# Mutating a minibinder against TsaE

The target was the tRNA threonylcarbamoyladenosine biosynthesis protein TsaE from Verrucomicrobiota.

Target sequence: MLTALELCRPMVSHISHNVEETLKIASTLSAELPPGTIIGLLGDLGAGKTQFARGLAQGITSTSRVHSPTFALVNHYAGGRMPIYHLDLYRLETFDQILSADIEEFFTQRDGLTIVEWYERWQQLAPTRWQPRAILVQLESLNETHRRITIHDSCP

Starting minibinder sequence: MSREEELLRRVIILLGLALKILEEAEEVEREDPDYFDDNPFERRAAVQSLNFLIRHIERKLSELDPADVRAIIARRFLEKIQRRLRRFRRRHRR

Folding the sequences together gives this model.
Amino acid sequence: MLTALELCRPMVSHISHNVEETLKIASTLSAELPPGTIIGLLGDLGAGKTQFARGLAQGITSTSRVHSPTFALVNHYAGGRMPIYHLDLYRLETFDQILSADIEEFFTQRDGLTIVEWYERWQQLAPTRWQPRAILVQLESLNETHRRITIHDSCP
Amino acid sequence: MSREEELLRRVIILLGLALKILEEAEEVEREDPDYFDDNPFERRAAVQSLNFLIRHIERKLSELDPADVRAIIARRFLEKIQRRLRRFRRRHRR
Repeated sequence: MLTALELCRPMVSHISHNVEETLKIASTLSAELPPGTIIGLLGDLGAGKTQFARGLAQGITSTSRVHSPTFALVNHYAGGRMPIYHLDLYRLETFDQILSADIEEFFTQRDGLTIVEWYERWQQLAPTRWQPRAILVQLESLNETHRRITIHDSCP
Repeated sequence: MSREEELLRRVIILLGLALKILEEAEEVEREDPDYFDDNPFERRAAVQSLNFLIRHIERKLSELDPADVRAIIARRFLEKIQRRLRRFRRRHRR
């Protein structure tokens, strides 16, 4: 049982029927998030992680275009109420690579929103003591247009 | 392991990542010479990711003795990557 000092949001699940609904779920989530929040996006290729990241940026009122090209590693977005650090960890295969590029610094910053695609890599590669408190967003394809989007805190 | 040895180890790791991204971009280009002209966001992402890694390599090398033979070798490797990146950018200008 979690103590009163370890406040966690309850697990919430949504069914999204199209891209616009996915964007709205994400923008609603990010609209009131404090600086220093980490959001981990989990799900297979094509599950909607990049669309969810775009919705998160819209809820921050960022003026930057959000996309996740195959070669992206780290993107910064400005123009909203806080900066957004958008990471894609797919290409990082070892914890030494993460440390060498100072990627872990994006998990300790307190000035903006850190959005991490392929968060499973961080979970697999980083030692337990490095695992931050994060909002985890699991995206599952139900069919060509429908997604199940599950949002919960990573705290115990 | 000494601080200098750790910095050099991380430089080697970053050089490997940068080379991997560059080689993948060059392979895509060989398979489809118009790919990066037709997909400018992919071109920009490749350049941005390589520049991100290059900046981290340069920062770590700046903390090393510039006369250290291992640091000199690493800088030469970095310069080769930078030359290939400049050629890549030139091939895909507007």

Every structure and binding outcome described here came from computational prediction rather than measurement.

## Design 1: I13R + K20Q + A25G + F41Y

The calculation strongly disfavored I13R + K20Q + A25G + F41Y, and the starting design remained the parent sequence. In the binder's first helix, Ile13 had rested against target Gln97 and Ser100, Lys20 had formed a salt bridge with target Glu93, and Ala25 had touched target Phe71. In the second helix, Phe41 had lain against target Arg65 and His67. The mutant could not be placed reliably on the target, so its contacts were unknown. Losing a charge pair or putting a flexible glycine in a helix could have hurt, but no mutation could be singled out.

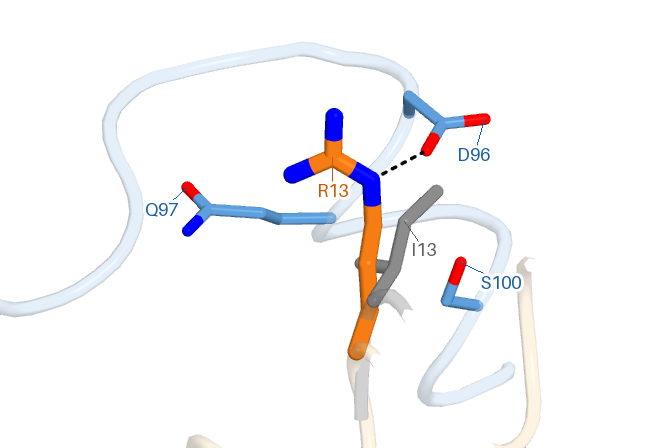
The I13R site with target Asp96, Gln97 and Ser100, showing the old side chain in gray, the new one in orange and target residues in blue. These views use one predicted model apiece and draw its polar contacts as dashes; the text follows the consensus of the predictions, so the two can differ.

## Design 2: L17M + H56K

With L17M + H56K, predicted binding was stronger. In the first helix, Leu17 had contacted target Leu92, whereas Met17 lay against target Gln97. In the second, His56 had hydrogen-bonded to target Asp102 and the backbone of target Ala101. Lys56 stayed against both residues and replaced those bonds with a salt bridge to Asp102, while binder Arg59 lost its own bridge to that aspartate. A reliably positive lysine plausibly suited the carboxylate better than histidine, although Met17 may also have contributed. Both mutations entered the parent sequence.

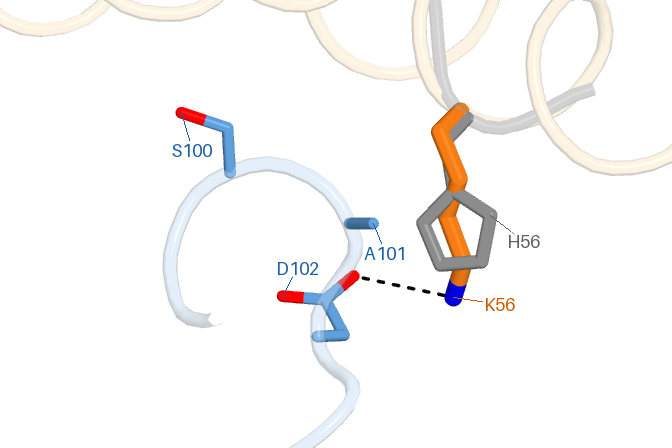
The H56K site with target Ser100, Ala101 and Asp102.

## Design 3: S49T

S49T was predicted to stabilize the complex and was carried forward. Ser49, in the binder's second helix, had hydrogen-bonded to the backbone of target loop residues Phe71 and Leu73. Thr49 kept those bonds and added a nonpolar contact with Leu73. Threonine offers serine's hydroxyl plus a methyl group, so the gain probably came from filling a little more space without giving up polar bonds. It came despite the loss of a salt bridge between binder Lys60 and target Asp102.

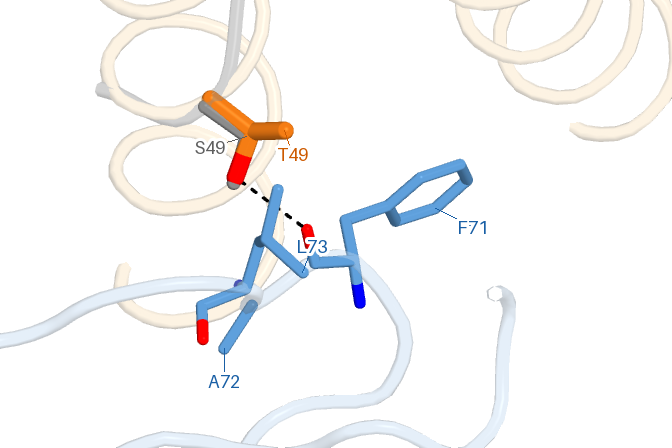
The S49T site with target Phe71, Ala72 and Leu73.

## Design 4: K56Q

Predicted binding was weaker with K56Q, so the parent sequence kept its lysine. Gln56 exchanged the salt bridge to target Asp102 for hydrogen bonds to that residue and the backbone of target Ala101, much like the original histidine. Binder Lys60 regained its bridge to Asp102 and binder Phe52 contacted Ala101, but these did not compensate. The result suggested that positive charge at position 56 was worth more than neutral hydrogen bonding.

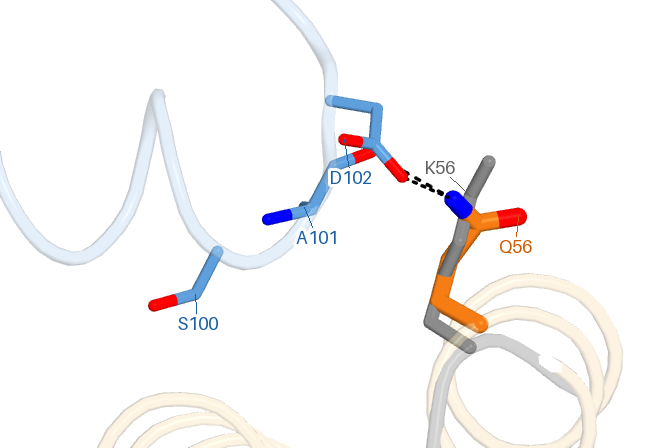
The K56Q site with target Ser100, Ala101 and Asp102.

## Design 5: I13V

I13V left predicted binding essentially unchanged and was not kept. Binder Val13 met the same target helix residues as Ile13, namely Asp96, Gln97 and Ser100, and binder Lys60 formed a salt bridge with target Asp102. Both side chains are nonpolar and beta-branched, and the extra carbon of isoleucine appeared to add little.

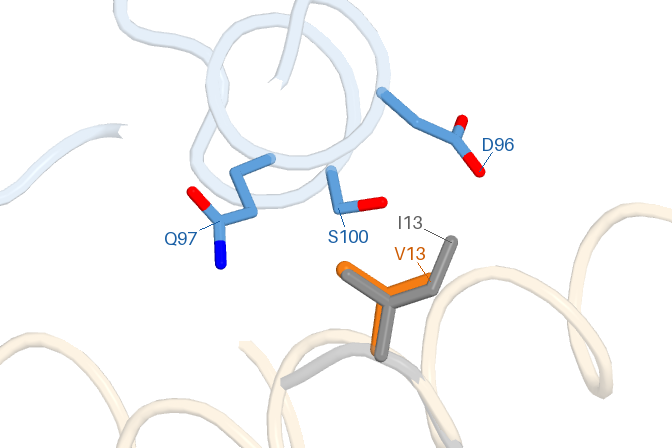
The I13V site with target Asp96, Gln97 and Ser100.

## Design 6: R10F + I13L + K20G + E42Q

R10F + I13L + K20G + E42Q was predicted to destabilize the complex severely and was discarded. In the binder's first helix, Phe10 touched target Leu99 and Ser100 as Arg10 had, but Leu13 kept only target Asp96 of isoleucine's partners. Gly20 had no side chain to pair with target Glu93.

In the second helix, Glu42 had hydrogen-bonded to the side chain of target Thr70 and the backbone of Thr70 and Phe71. Gln42 held on to Thr70 but lost the Phe71 bond. Binder Ile21 also left target Phe71, while binder Lys60 gained contact with target Ser100. Any of the losses could have mattered.

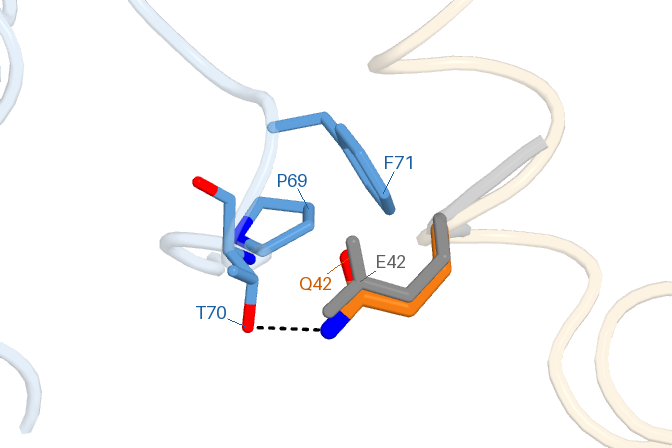
The E42Q site with target Pro69, Thr70 and Phe71.

## Design 7: R87A

The calculation was indifferent to R87A, and the parent sequence stayed as it was. Position 87 lay in the binder's third helix, where neither arginine nor alanine made lasting contact with the target. That probably explained why removing a large, charged side chain mattered so little.

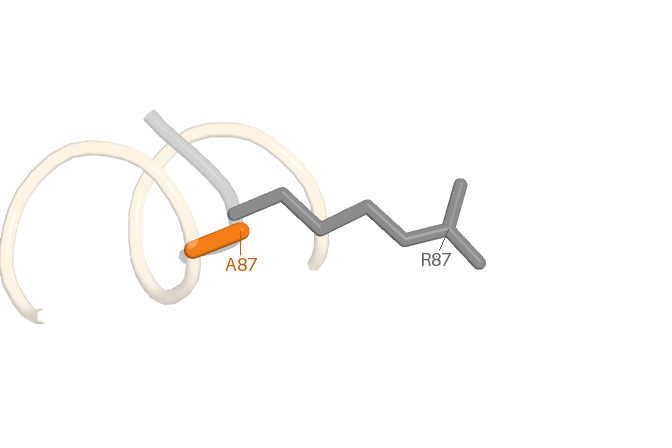
The R87A site, with no target residue near enough to be drawn.

## Design 8: E42M

E42M made predicted binding far weaker and was not adopted. Binder Met42 still touched target Thr70, but lost the contact with target Pro69 and all of glutamate's hydrogen bonds to the loop. The effect spread: binder Ile21 and Glu24 lost contact with target Phe71, and binder Thr49 no longer pressed against target Leu73, although binder Lys60 reached target Ser100.

A carboxylate accepts hydrogen bonds well from backbone amides and hydroxyls, which methionine cannot match despite its similar length. This single mutation suggested that Glu42 held the loop in register for neighboring binder residues.

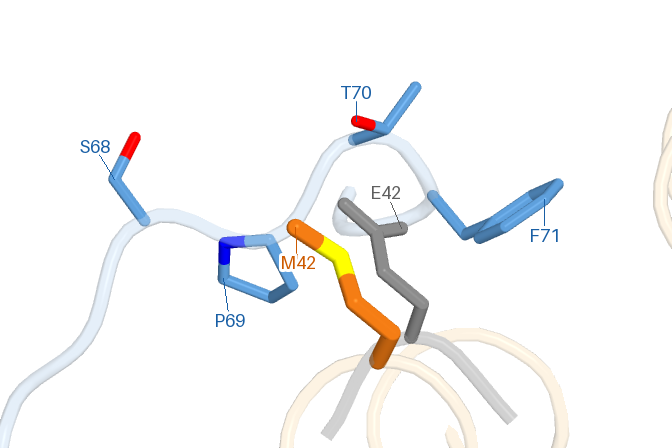
The E42M site with target Ser68, Pro69, Thr70 and Phe71.

## Design 9: I13W + F41S

I13W + F41S was heavily disfavored by the calculation and was dropped. Binder Ile13 had sat against target Asp96, Gln97 and Ser100, and binder Phe41 against target Arg65 and His67. No dependable binding arrangement emerged for the mutant. Tryptophan may have been too bulky for a site that accepted valine, or serine may have left the target loop poorly supported, but the two effects could not be separated.

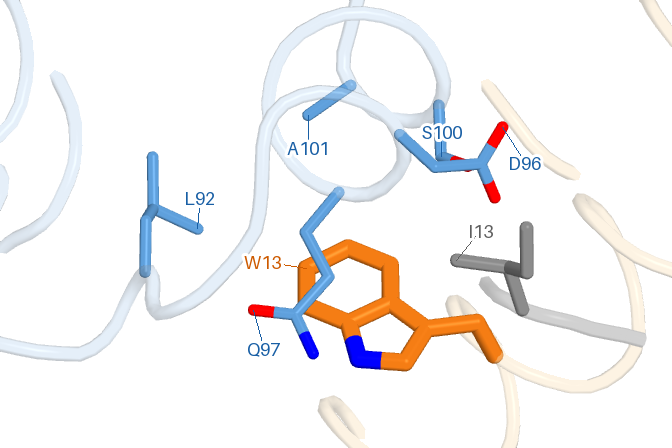
The I13W site with target Leu92, Asp96, Gln97, Ser100 and Ala101.

## Design 10: R9H + I13N + E24W + F52L

For R9H + I13N + E24W + F52L, predicted binding was much weaker, and the parent sequence was retained. Binder Arg9 and Glu24 had formed salt bridges with target Asp96 and Arg91, respectively, and Glu24 had also touched target Phe71. Binder Ile13 had rested on the target helix, and binder Phe52 on target Leu73, Val74 and Ile103. The mutant's position on the target was too uncertain to read contacts from. Removing charged partners while altering nonpolar contacts offered several possible causes.

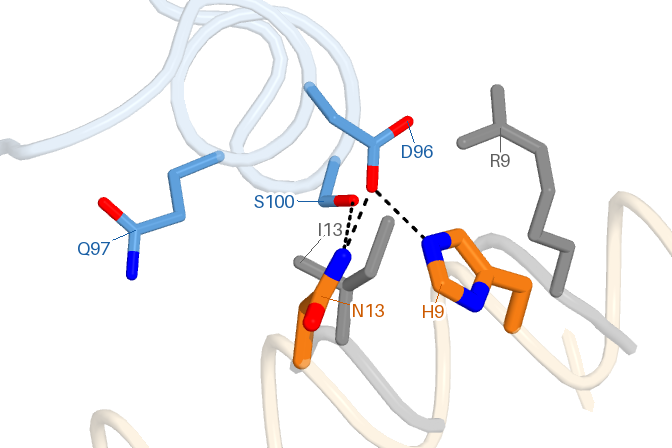
The I13N and R9H sites with target Asp96, Gln97 and Ser100.

## Design 11: F41D + Q48N + F52Y + F77E

The calculation favored F41D + Q48N + F52Y + F77E, which became the parent sequence. In the binder's second helix, Asp41 replaced phenylalanine's contact with target Arg65 by a salt bridge and touched target His67 and Pro69. Binder Arg44 also came near Arg65, a potentially repulsive pairing. Tyr52 stayed against target Leu73 and Val74, traded target Ile103 for Ala101, and hydrogen-bonded to the Ala101 backbone.

Binder Gln48 had hydrogen-bonded to target Asn75 and the backbone of target Val74, whereas the shorter Asn48 only grazed Asn75. Position 77, in the third helix, stayed out of the interface. The new charge pair and tyrosine's hydroxyl were plausible sources of the gain, though neither was tested alone.

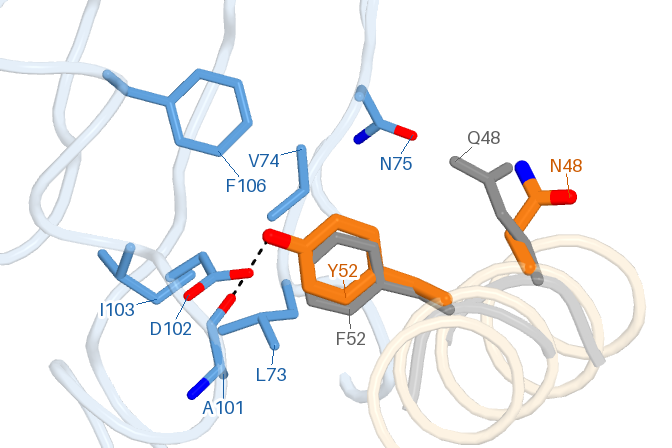
The F52Y and Q48N sites with target Leu73, Val74, Asn75, Ala101, Asp102, Ile103 and Phe106.

## Design 12: R9Y

R9Y had no appreciable effect on the predicted stability of the complex and was not carried forward. Binder Tyr9 replaced arginine's salt bridge to target Asp96 with a hydrogen bond and close contact. Binder Arg10 took over the bridge, while binder Ile13 lost touch with Asp96. The neighboring arginine may have made up for the missing charge.

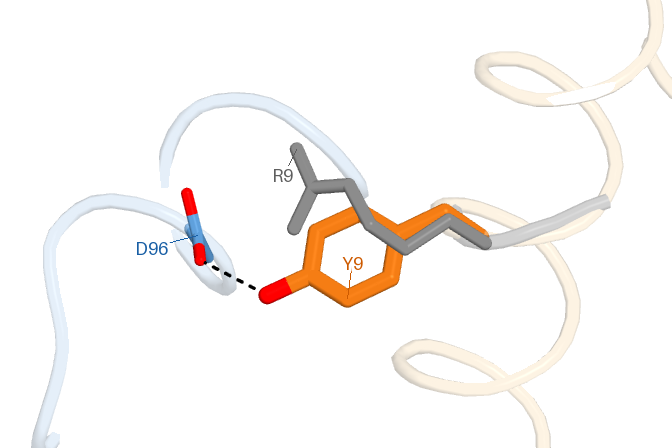
The R9Y site with target Asp96.

## Design 13: I13V

In the updated parent sequence, I13V was again neither favored nor disfavored, and isoleucine stayed. Binder Val13 preserved the contacts with target Asp96, Gln97 and Ser100, although binder Asp41 lost contact with target His67. Tolerance of valine therefore seemed to hold in both backgrounds.

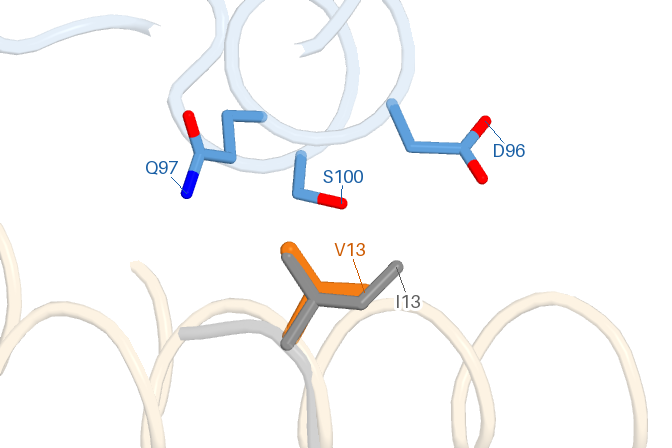
The I13V site with target Asp96, Gln97 and Ser100.

## Design 14: E42L + T49I

A large predicted destabilization followed E42L + T49I, and neither mutation was kept. Binder Leu42 lost glutamate's hydrogen bonds and only brushed target Thr70 and Phe71. Binder Ile49 lay against target Phe71, Ala72 and Leu73, but had no hydroxyl to bond to their backbone. Binder Asp41 also lost its bridge to target Arg65, and binder Ala45 left target Pro69 and Ala72. As with E42M, nonpolar contact seemed a poor substitute for hydrogen bonds to this loop, although the share due to T49I was unknown.

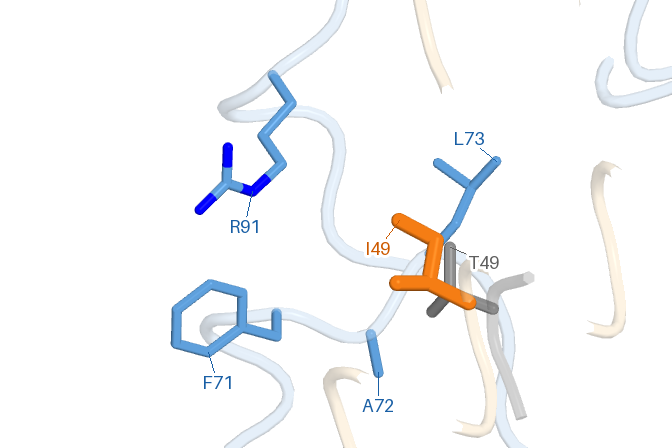
The T49I site with target Phe71, Ala72, Leu73 and Arg91.

## Design 15: A45Y + Y52V

A45Y + Y52V weakened predicted binding sharply, leaving the parent sequence unchanged. Binder Ala45 had nestled among target Pro69, Phe71 and Ala72, while binder Tyr52 had spanned target Leu73, Val74 and Ala101. The calculation found no trustworthy placement for the mutant. A ring at position 45 may have crowded the loop, and valine at 52 could supply neither tyrosine's reach nor its hydrogen bond.

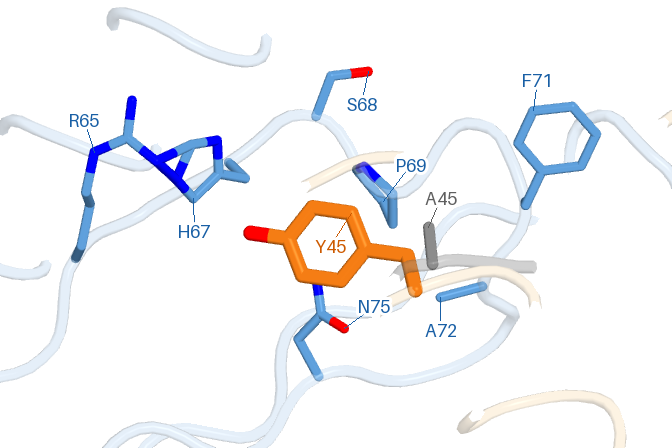
The A45Y site with target Arg65, His67, Ser68, Pro69, Phe71, Ala72 and Asn75.

## Design 16: R10I + Y52L + K56T + K60E

R10I + Y52L + K56T + K60E was strongly disfavored by the calculation and was set aside. Binder Arg10 had touched target Ser100, and binder Lys60 had hydrogen-bonded to its backbone. Binder Tyr52 had bonded to the backbone of target Ala101, and binder Lys56 had paired with target Asp102. The mutant's binding geometry was unresolved. Removing positive charges and adding a negative one near Asp102 may have been costly, as may the loss of the aromatic ring.

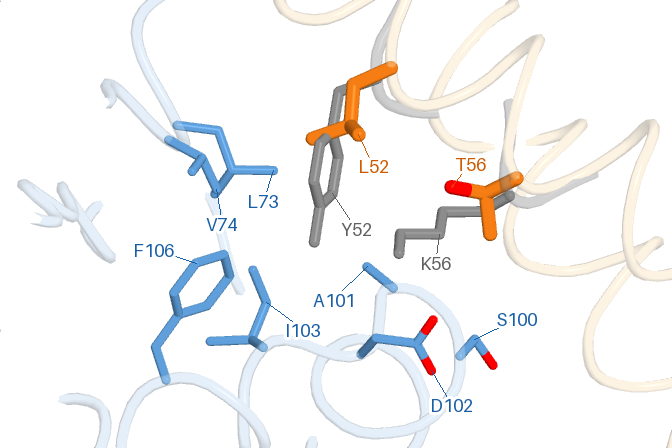
The Y52L and K56T sites, with the mutant overlaid on the parent's pose, beside target Leu73, Val74, Ser100, Ala101, Asp102, Ile103 and Phe106.

## Resulting sequence

Design 11 was the best overall, carrying L17M + F41D + Q48N + S49T + F52Y + H56K + F77E. Its interface was confidently modelled, and its predicted binding was far stronger than that of the starting design.

Final sequence: MSREEELLRRVIILLGMALKILEEAEEVEREDPDYFDDNPDERRAAVNTLNYLIRKIERKLSELDPADVRAIIARRELEKIQRRLRRFRRRHRR

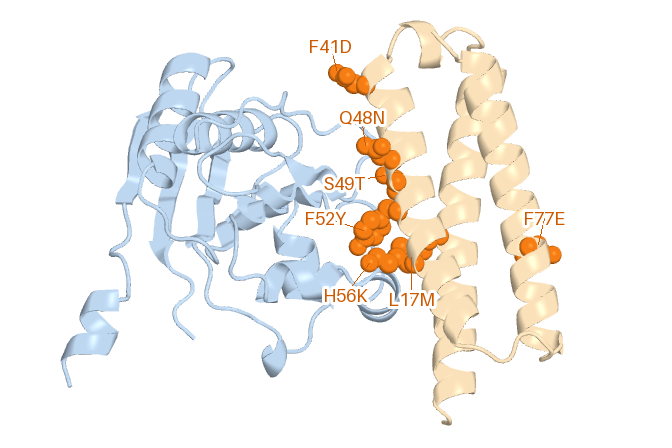
The whole final complex, with the target in pale blue, the binder in pale orange and side chains that differ from the start as orange spheres.

## What the predictions favored against TsaE

The predictions favored hydrogen bonds to the target loop from Pro69 to Leu73. The clearest evidence supported glutamate at binder position 42 and threonine at 49. Binder Ile21, Ala25, Phe36, Ala45 and Ala46 surrounded target Phe71, though none was tested alone.

Near target Asp102, the calculation preferred lysine to glutamine at binder position 56. Aspartate at 41, facing target Arg65, and tyrosine at 52, facing target Leu73, Val74 and Ala101, were favored as part of a group. On the binder's first helix, position 13 accepted isoleucine or valine, and position 9 arginine or tyrosine. Binder Lys20 and Glu24 supplied opposite charges to target Glu93 and Arg91.

The predictions argued most directly against a nonpolar residue at binder position 42 and against removing the charge at 56. Bulky residues at 13 or 45, aliphatic residues at 52, loss of Lys20 and a negative charge at 60 appeared only in strongly disfavored combinations, so they were changes to treat with caution, though their individual costs remained unknown.